# Reshaping a nanobody against a Bacteroides fragilis HTH protein

The target is an HTH domain-containing protein from Bacteroides fragilis, possibly just one domain of it.

Target sequence: MKTLDRIRKIVQLHKLIQTERTGSSKKLSFSLNLSQRTVQLYLDELRDMGAEVLYDQIRCTYYYKNRFDIEFHLSIVVEEKNK

Starting nanobody, numbered sequentially like the target: QVQLVESGGGLVQAGGSLRLSCAASGRTDDIRAMGWFRQAQGKEREFVATITVGFGLPYYTNSVKGRFTISRDDATNTVYLQMNSLKPEDTAIYYCAAALPGGVFKYGVASSYNYWGQGTQVTVSS

The two are predicted to dock like this:
């Protein structure tokens, strides 16, 4: 998996958890095109970073119990020779 | 059930570079992180660097930031440590370590790692 594709899937997973629209881990596996094992690794890594990721069986979704956000900062700098 | 084999150690002059490799074999499906610890003569084992399997995030001890780069090849379950600008204080036996899922993972804590290699000697002469 290329690095940019991995980042995109991490962002997608994070947003699905934030908006409480993940479905089960099996649905996440299908939606993200990841194995269920990889989905669990991602969820565990979010927890390692301090996220309280829980599963609501009635609503069929993962959610953050605490305030947790991931901010990605990408900038492209184009310079026209030394100033 | 996981075997770790380090390679790439040796003798190098200060300011030089070495690249360590660690190949994981056996039941590698569940590895969540692979990393490096080192032990200098007469000292306790200390954390150097680790990389997570999921997000691929690297973590480093402060004394090696900017000089060492950890990377992982997903296809071969091999982790690499590129060591640049080596100093005599980097002299140690470098151990590869792998962590499995379960419990709270602390990337810089040796007890978080379930499997260990035999070590490879890195010696940096002045």
């Amino acid at each position: 998996m290329k690095t940019l594709d991995r980042i995109r899937k991490i962002v997608q997973l994070h947003k699905l958890i934030q908006t409480e629209r993940t479905g089960s881990s099996k649905k996440l596996s299908f939606s993200l095109n990841l194995s269920q094992r990889t989905v669990q690794l991602y969820l565990d890594e979010l927890r390692d970073m301090g996220a309280e990721v829980l599963y609501d069986q009635i609503r069929c979704t993962y959610y953050y119990k605490n305030r947790f956000d991931i901010e990605f900062h990408l900038s492209i700098v184009v310079e026209e020779k030394n100033k | 059930q996981v075997q770790l084999v380090e390679s790439g150690g040796g003798l190098v002059q200060a300011g030089g570079s070495l690249r360590l490799s660690c190949a994981a074999s056996g039941r590698t499906d569940d590895i969540r992180a692979m990393g490096w610890f080192r032990q200098a003569q007469g000292k306790e084992r200390e954390f150097v660097a680790t990389i997570t399997v999921g997000f691929g995030l690297p973590y480093y001890t402060n004394s090696v930031k900017g000089r060492f780069t950890i990377s992982r090849d997903d296809a071969t379950n091999t982790v690499y440590l590129q060591m640049n600008s080596l100093k005599p204080e980097d002299t140690a036996i470098y151990y590869c370590a792998a962590a499995l899922p379960g419990g709270v993972f602390k990337y810089g804590v040796a007890s978080s790692y379930n499997y260990w290699g035999q070590g490879t000697q890195v010696t940096v002469s002045s």

All structures and outcomes here are computed predictions, not laboratory measurements.

## 1. F to Y at position 55

The binder's F55, in CDR2, packs against target I10, Y42, E45, L46 and M49, and makes a backbone hydrogen bond to E45. With tyrosine here, predicted affinity is much lower, and no reliable pose emerges. The added hydroxyl may be hard to bury in this largely nonpolar pocket.

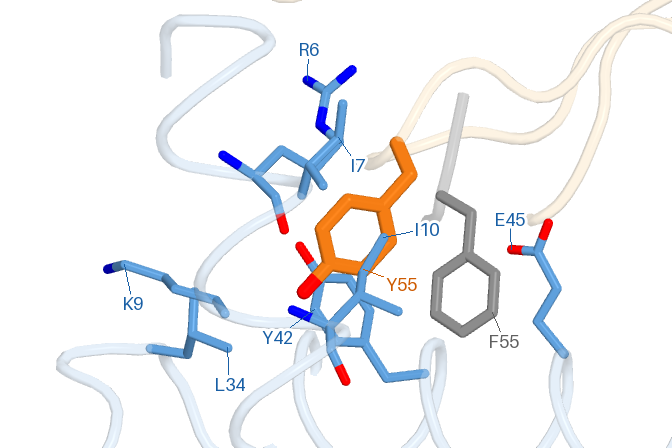
F to Y at 55, overlaid on the earlier pose, with the old side chain gray, the new one orange and target residues, including I10, Y42 and E45, blue. Each close-up shows one of several predicted models, with close polar atoms joined by dashes; only those that persist from model to model count as bonds in the text.

## 2. F to R at position 55

Arginine replaces the same pocket-filling ring. The mutation is predicted to be severely damaging, leaving the binding mode uncertain. Despite the nearby target E45, a flexible, charged side chain is probably a poor match for these greasy surroundings.

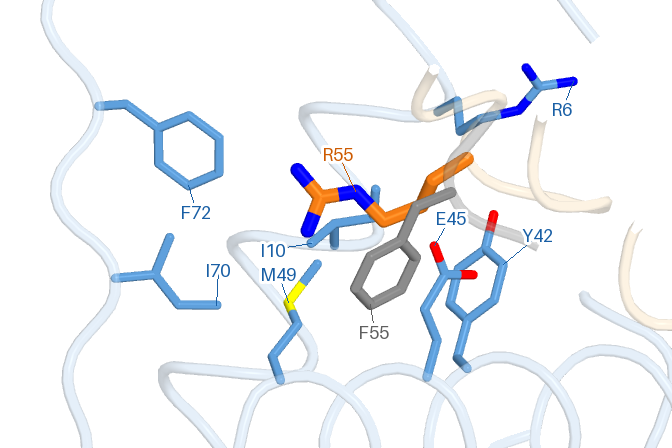
F to R at 55, overlaid on the earlier pose, near target I10, Y42, E45 and M49.

## 3. G to L at position 54

Next door in CDR2, G54 only grazes target R6, Y42 and E45. The leucine variant ranks lower and cannot be placed with confidence. There may be little room for a side chain, or the loop may need backbone angles that only glycine adopts easily.

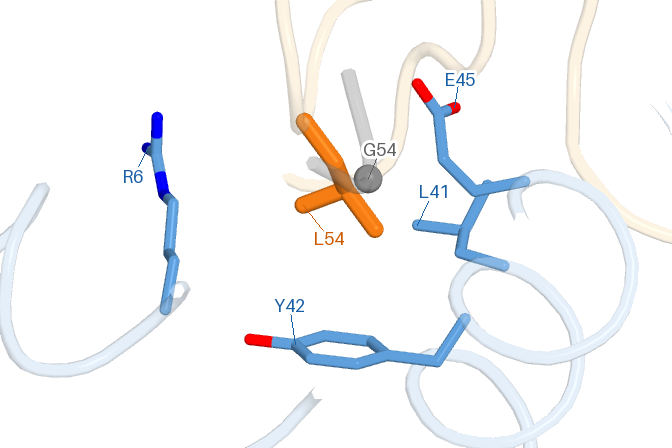
G to L at 54, with target R6, L41, Y42 and E45.

## 4. Y to L at position 59

The binder's Y59, also in CDR2, makes only faint contact with target M49. With leucine, the modelled interaction gets weaker and the pose becomes unreliable. So light a contact does not explain the loss; perhaps the ring supports the nanobody's own loops.

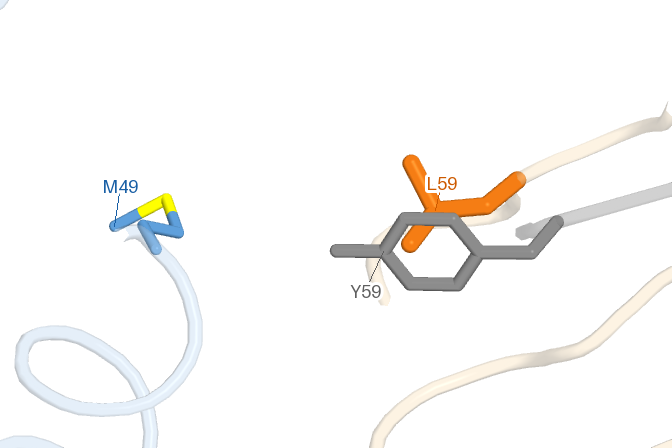
Y to L at 59, beside target M49.

## 5. P to L at position 101

In CDR3, P101 just brushes target D44. Leucine is predicted to be advantageous, and this variant becomes the running best. L101 packs against target L41 and D44, suggesting that its longer nonpolar side chain covers helix surface that proline could not reach.

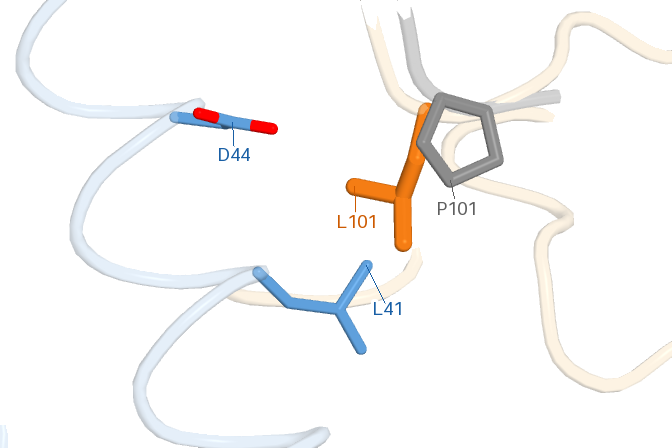
P to L at 101, with target L41 and D44.

## 6. V to P at position 53

The binder's V53, in CDR2, lightly contacts target R6, R37 and L41. Proline here ranks far lower, with no dependable pose. It restricts the backbone and removes an amide hydrogen, which could distort the loop that presents F55.

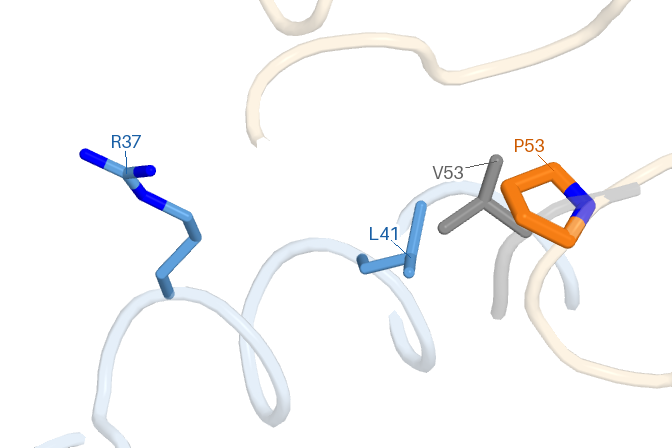
V to P at 53, with target R37 and L41.

## 7. F to D at position 105

The CDR3 residue F105 rests against target D48. Aspartate is predicted to be tolerated, ranking about level, so the running best is unchanged. D105 makes no lasting target contact, and the binder's L101 loses its packing on L41 and D44. These losses leave the even result unexplained, though the ring at 105 appears dispensable.

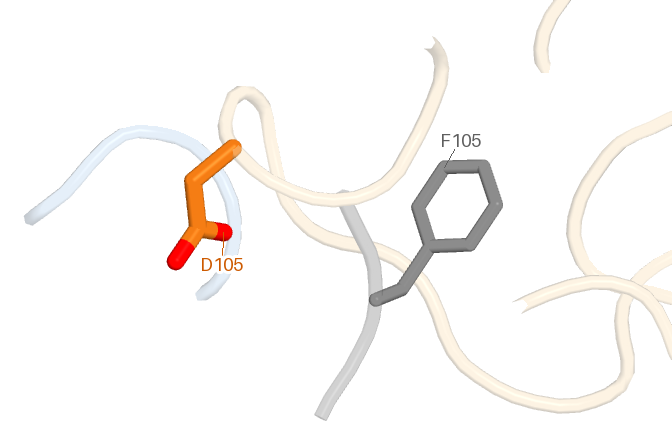
F to D at 105, with the old binder overlaid on the new pose and no target residue close enough to draw.

## 8. F to I at position 55

Isoleucine takes the place of the ring lying among target I10, Y42, L46 and M49. The modelled interaction gets much weaker, and no convincing pose is found. Being hydrophobic seems insufficient: a shorter side chain that branches near the backbone probably cannot fill the same space.

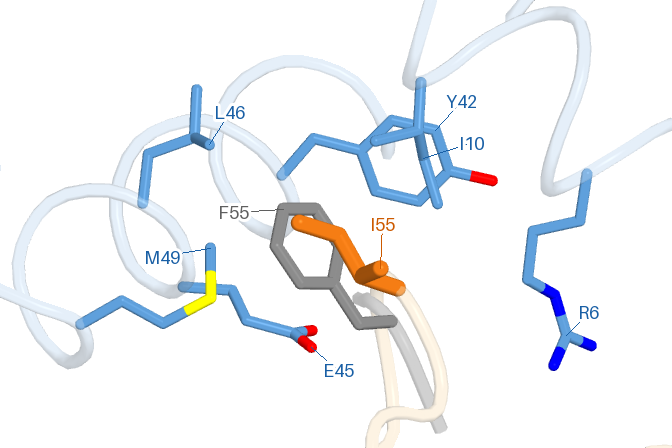
F to I at 55, among target I10, Y42, E45, L46 and M49.

## 9. G to Q at position 54

In the running best, G54 sits close to target R6, L41, Y42 and E45 with little contact. Glutamine makes predicted affinity far lower and leaves the pose unresolved. Polar and nonpolar replacements have now both lost ground, pointing to crowding or backbone shape as the likely problem.

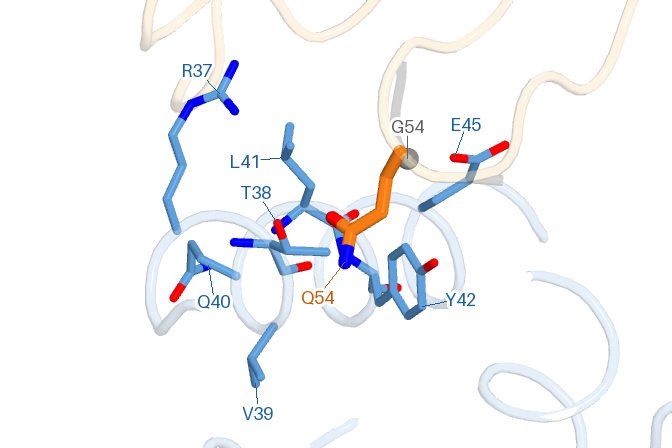
G to Q at 54, overlaid on the earlier pose, near target L41, Y42 and E45.

## 10. L to V at position 101

The binder's L101 packs against target L41 and D44. Valine is predicted to be tolerated, with no clear change, and leucine stays in the running best. V101 only skims those residues, so close packing may not be the whole reason leucine outranks proline. Freeing the backbone could matter too.

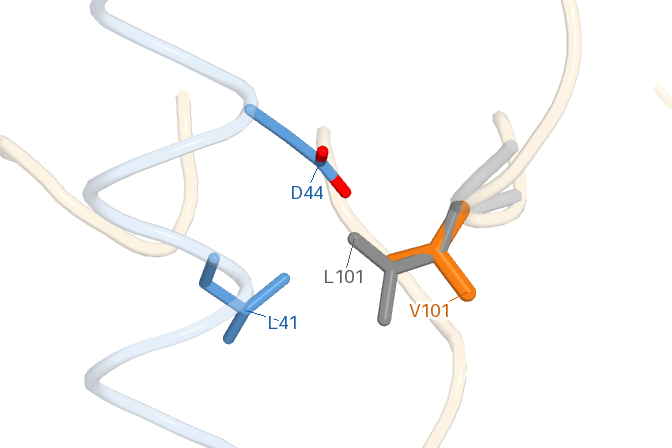
L to V at 101, with target L41 and D44.

## 11. F to L at position 105

Leucine replaces the CDR3 ring that leans on target D48. The modelled interaction gets stronger, making this the new running best. L105 forms a backbone hydrogen bond to D48. The binder's R32 gains packing on target D44 and a hydrogen bond to its backbone, while L101 trades packing on D44 for target Q40. A smaller nonpolar side chain may let the loops settle more snugly against the helix.

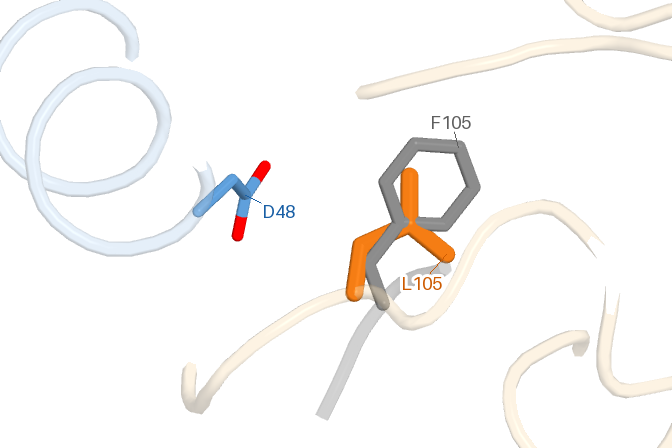
F to L at 105, beside target D48.

## 12. L to H at position 101

The binder's L101 now packs against target Q40 and L41. With histidine, the design ranks lower. H101 makes only glancing contact with target D44, and the neighbouring binder residue G102 loses its backbone hydrogen bond to D44. A polar ring apparently suits this patch less well than the aliphatic leucine or valine.

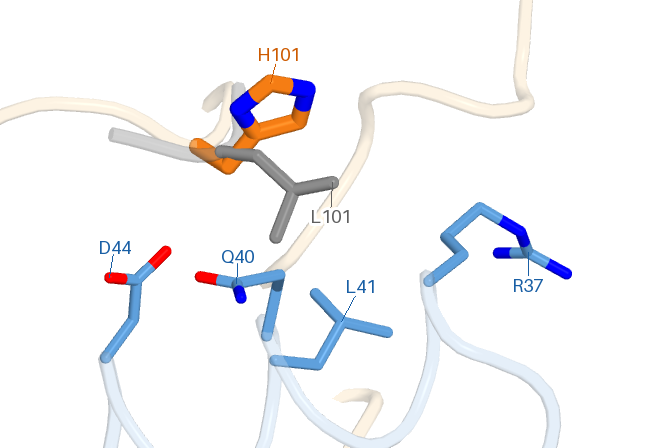
L to H at 101, with target R37, Q40, L41 and D44.

## 13. G to V at position 54

Valine puts a compact, branched side chain where the binder's G54 skirts target R6, L41, Y42 and E45. It is predicted to be highly damaging, and the complex has no trustworthy pose. As with leucine and glutamine, a tight space or a glycine-dependent turn could be responsible.

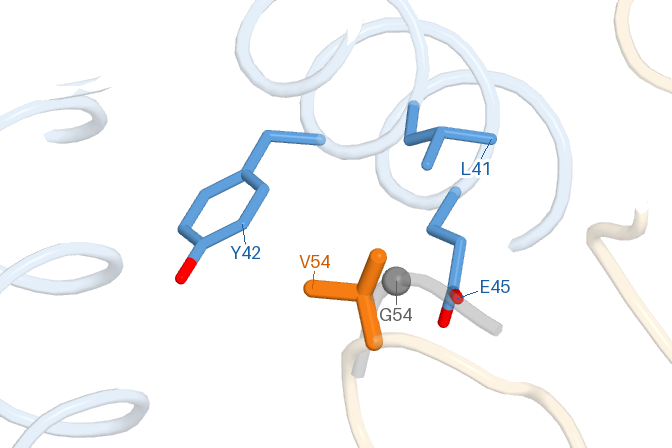
G to V at 54, with target L41, Y42 and E45.

## 14. R to I at position 32

In CDR1, R32 forms salt bridges with target D44 and D48, packs on D44 and hydrogen bonds to its backbone. Isoleucine gives much lower predicted affinity and no well-defined pose. The likely cost is the loss of the positive charge that complements this acidic helix face.

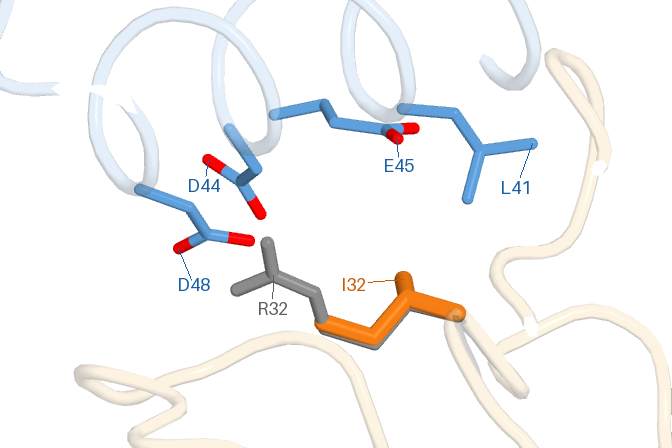
R to I at 32, overlaid on the earlier pose, near target D44, E45 and D48.

## 15. R to V at position 32

Valine replaces the same arginine bridging target D44 and D48. This variant ranks far lower, again without a reliable placement. Like isoleucine, valine is short and uncharged, and presumably leaves both carboxylates without their partner.

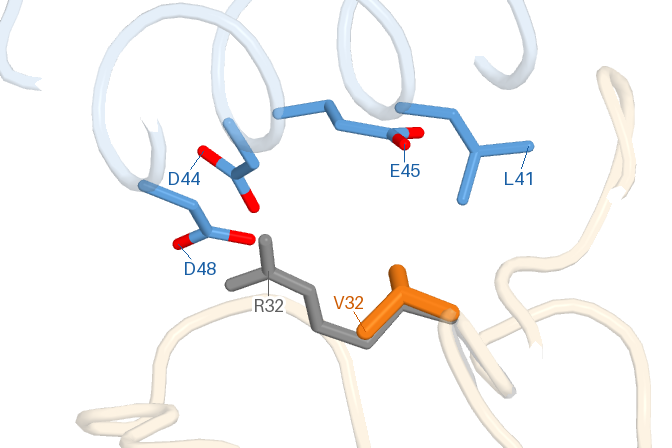
R to V at 32, overlaid on the earlier pose, near target D44, E45 and D48.

## 16. R to K at position 32

Lysine swaps the guanidinium group facing target D44 and D48 for an amine. Predicted affinity is higher, and the variant takes over as the running best. K32 keeps both salt bridges but gives up arginine's other contacts with D44. The binder's L101 shifts its packing from target Q40 back to D44, and G102 loses its backbone hydrogen bond to D44. A long, positive side chain seems to be what matters, though the contacts do not show why lysine outranks arginine.

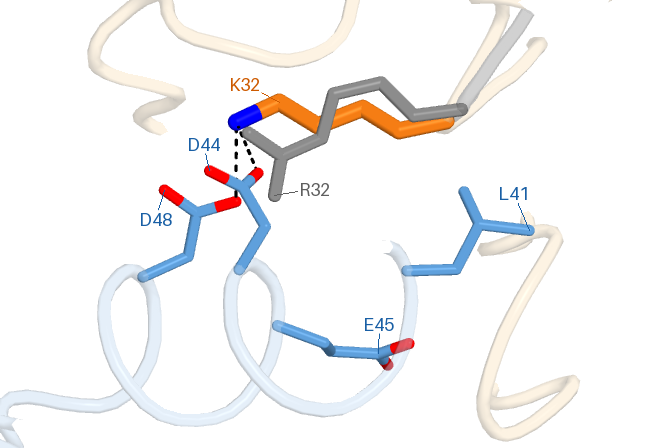
R to K at 32, with target L41, D44, E45 and D48.

## 17. F to M at position 55

The binder's F55 still packs against target I10, Y42, E45, L46 and M49. With methionine, the modelled interaction gets weaker. M55 keeps the backbone hydrogen bond to E45 and adds one to target R6, but no longer packs on M49. The binder's V53 also loses the packing it has acquired on target L41. A flexible nonpolar chain can apparently enter the pocket without filling it as well as a flat ring.

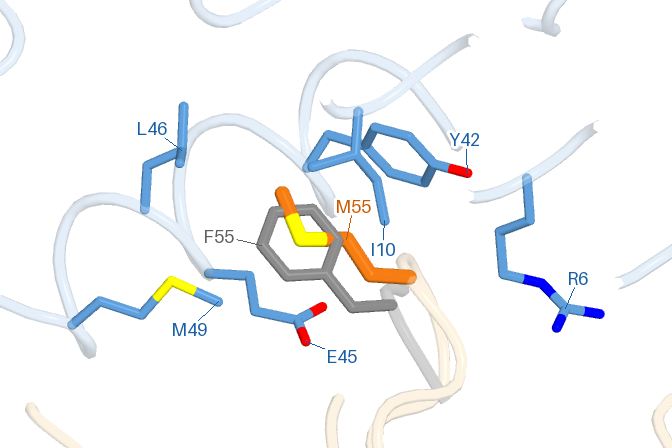
F to M at 55, among target R6, I10, Y42, E45, L46 and M49.

## 18. F to I at position 55, in a new background

Isoleucine again replaces the ring in the pocket around target I10 and Y42, now with the binder's K32 and L105 present. The design ranks far lower. This time there is a pose: I55 keeps its packing on I10, Y42 and E45 and the backbone hydrogen bond to E45, but misses target L46 and M49. The binder's V53 also loses its packing on target L41. This supports the idea that isoleucine lacks the necessary reach and shape.

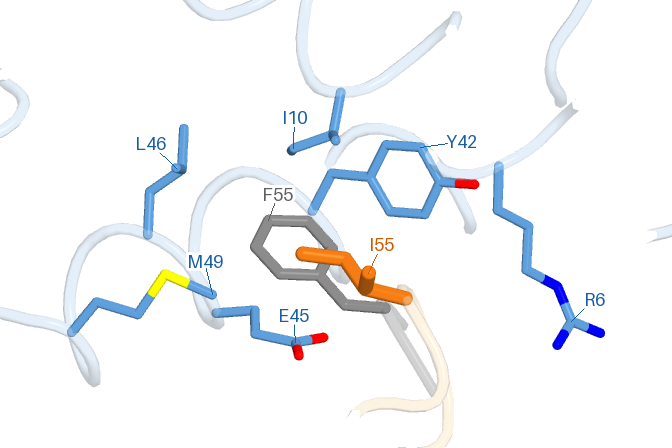
F to I at 55, with target I10, Y42, E45, L46 and M49.

## The final design

The overall best is variant 16, which carries P to L at position 101, F to L at position 105 and R to K at position 32. It ranks far higher than the starting nanobody, and its interface is predicted with confidence.

Final sequence: QVQLVESGGGLVQAGGSLRLSCAASGRTDDIKAMGWFRQAQGKEREFVATITVGFGLPYYTNSVKGRFTISRDDATNTVYLQMNSLKPEDTAIYYCAAALLGGVLKYGVASSYNYWGQGTQVTVSS

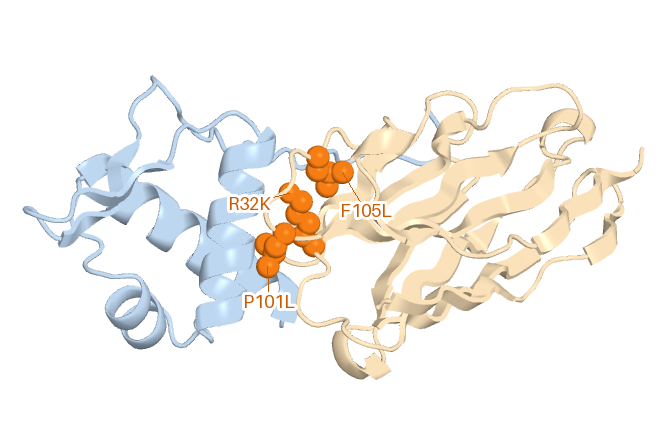
The final complex, with the target pale blue, the binder pale orange and the side chains that differ from the start as orange spheres.

## What this target wants

The predictions favor phenylalanine at binder position 55, filling the pocket formed by target I10, Y42, E45, L46 and M49. Polar, charged, branched and flexible replacements all rank lower. Around it, they favor keeping G54 and Y59 and avoiding proline at 53, where valine packs on target L41.

For the acidic target pair D44 and D48, they favor a long positive side chain at binder position 32, preferably lysine, over short nonpolar ones. In CDR3, they favor leucine or valine over histidine at 101, beside target L41 and D44. At 105, they favor leucine, with its backbone hydrogen bond to D48.

The modelled interface also uses hydrogen bonds from binder T52 to target E45 and from binder D29 to target R37, the latter involving backbone, plus a salt bridge between framework D74 and target R6. These binder positions were never varied, so their importance remains untested.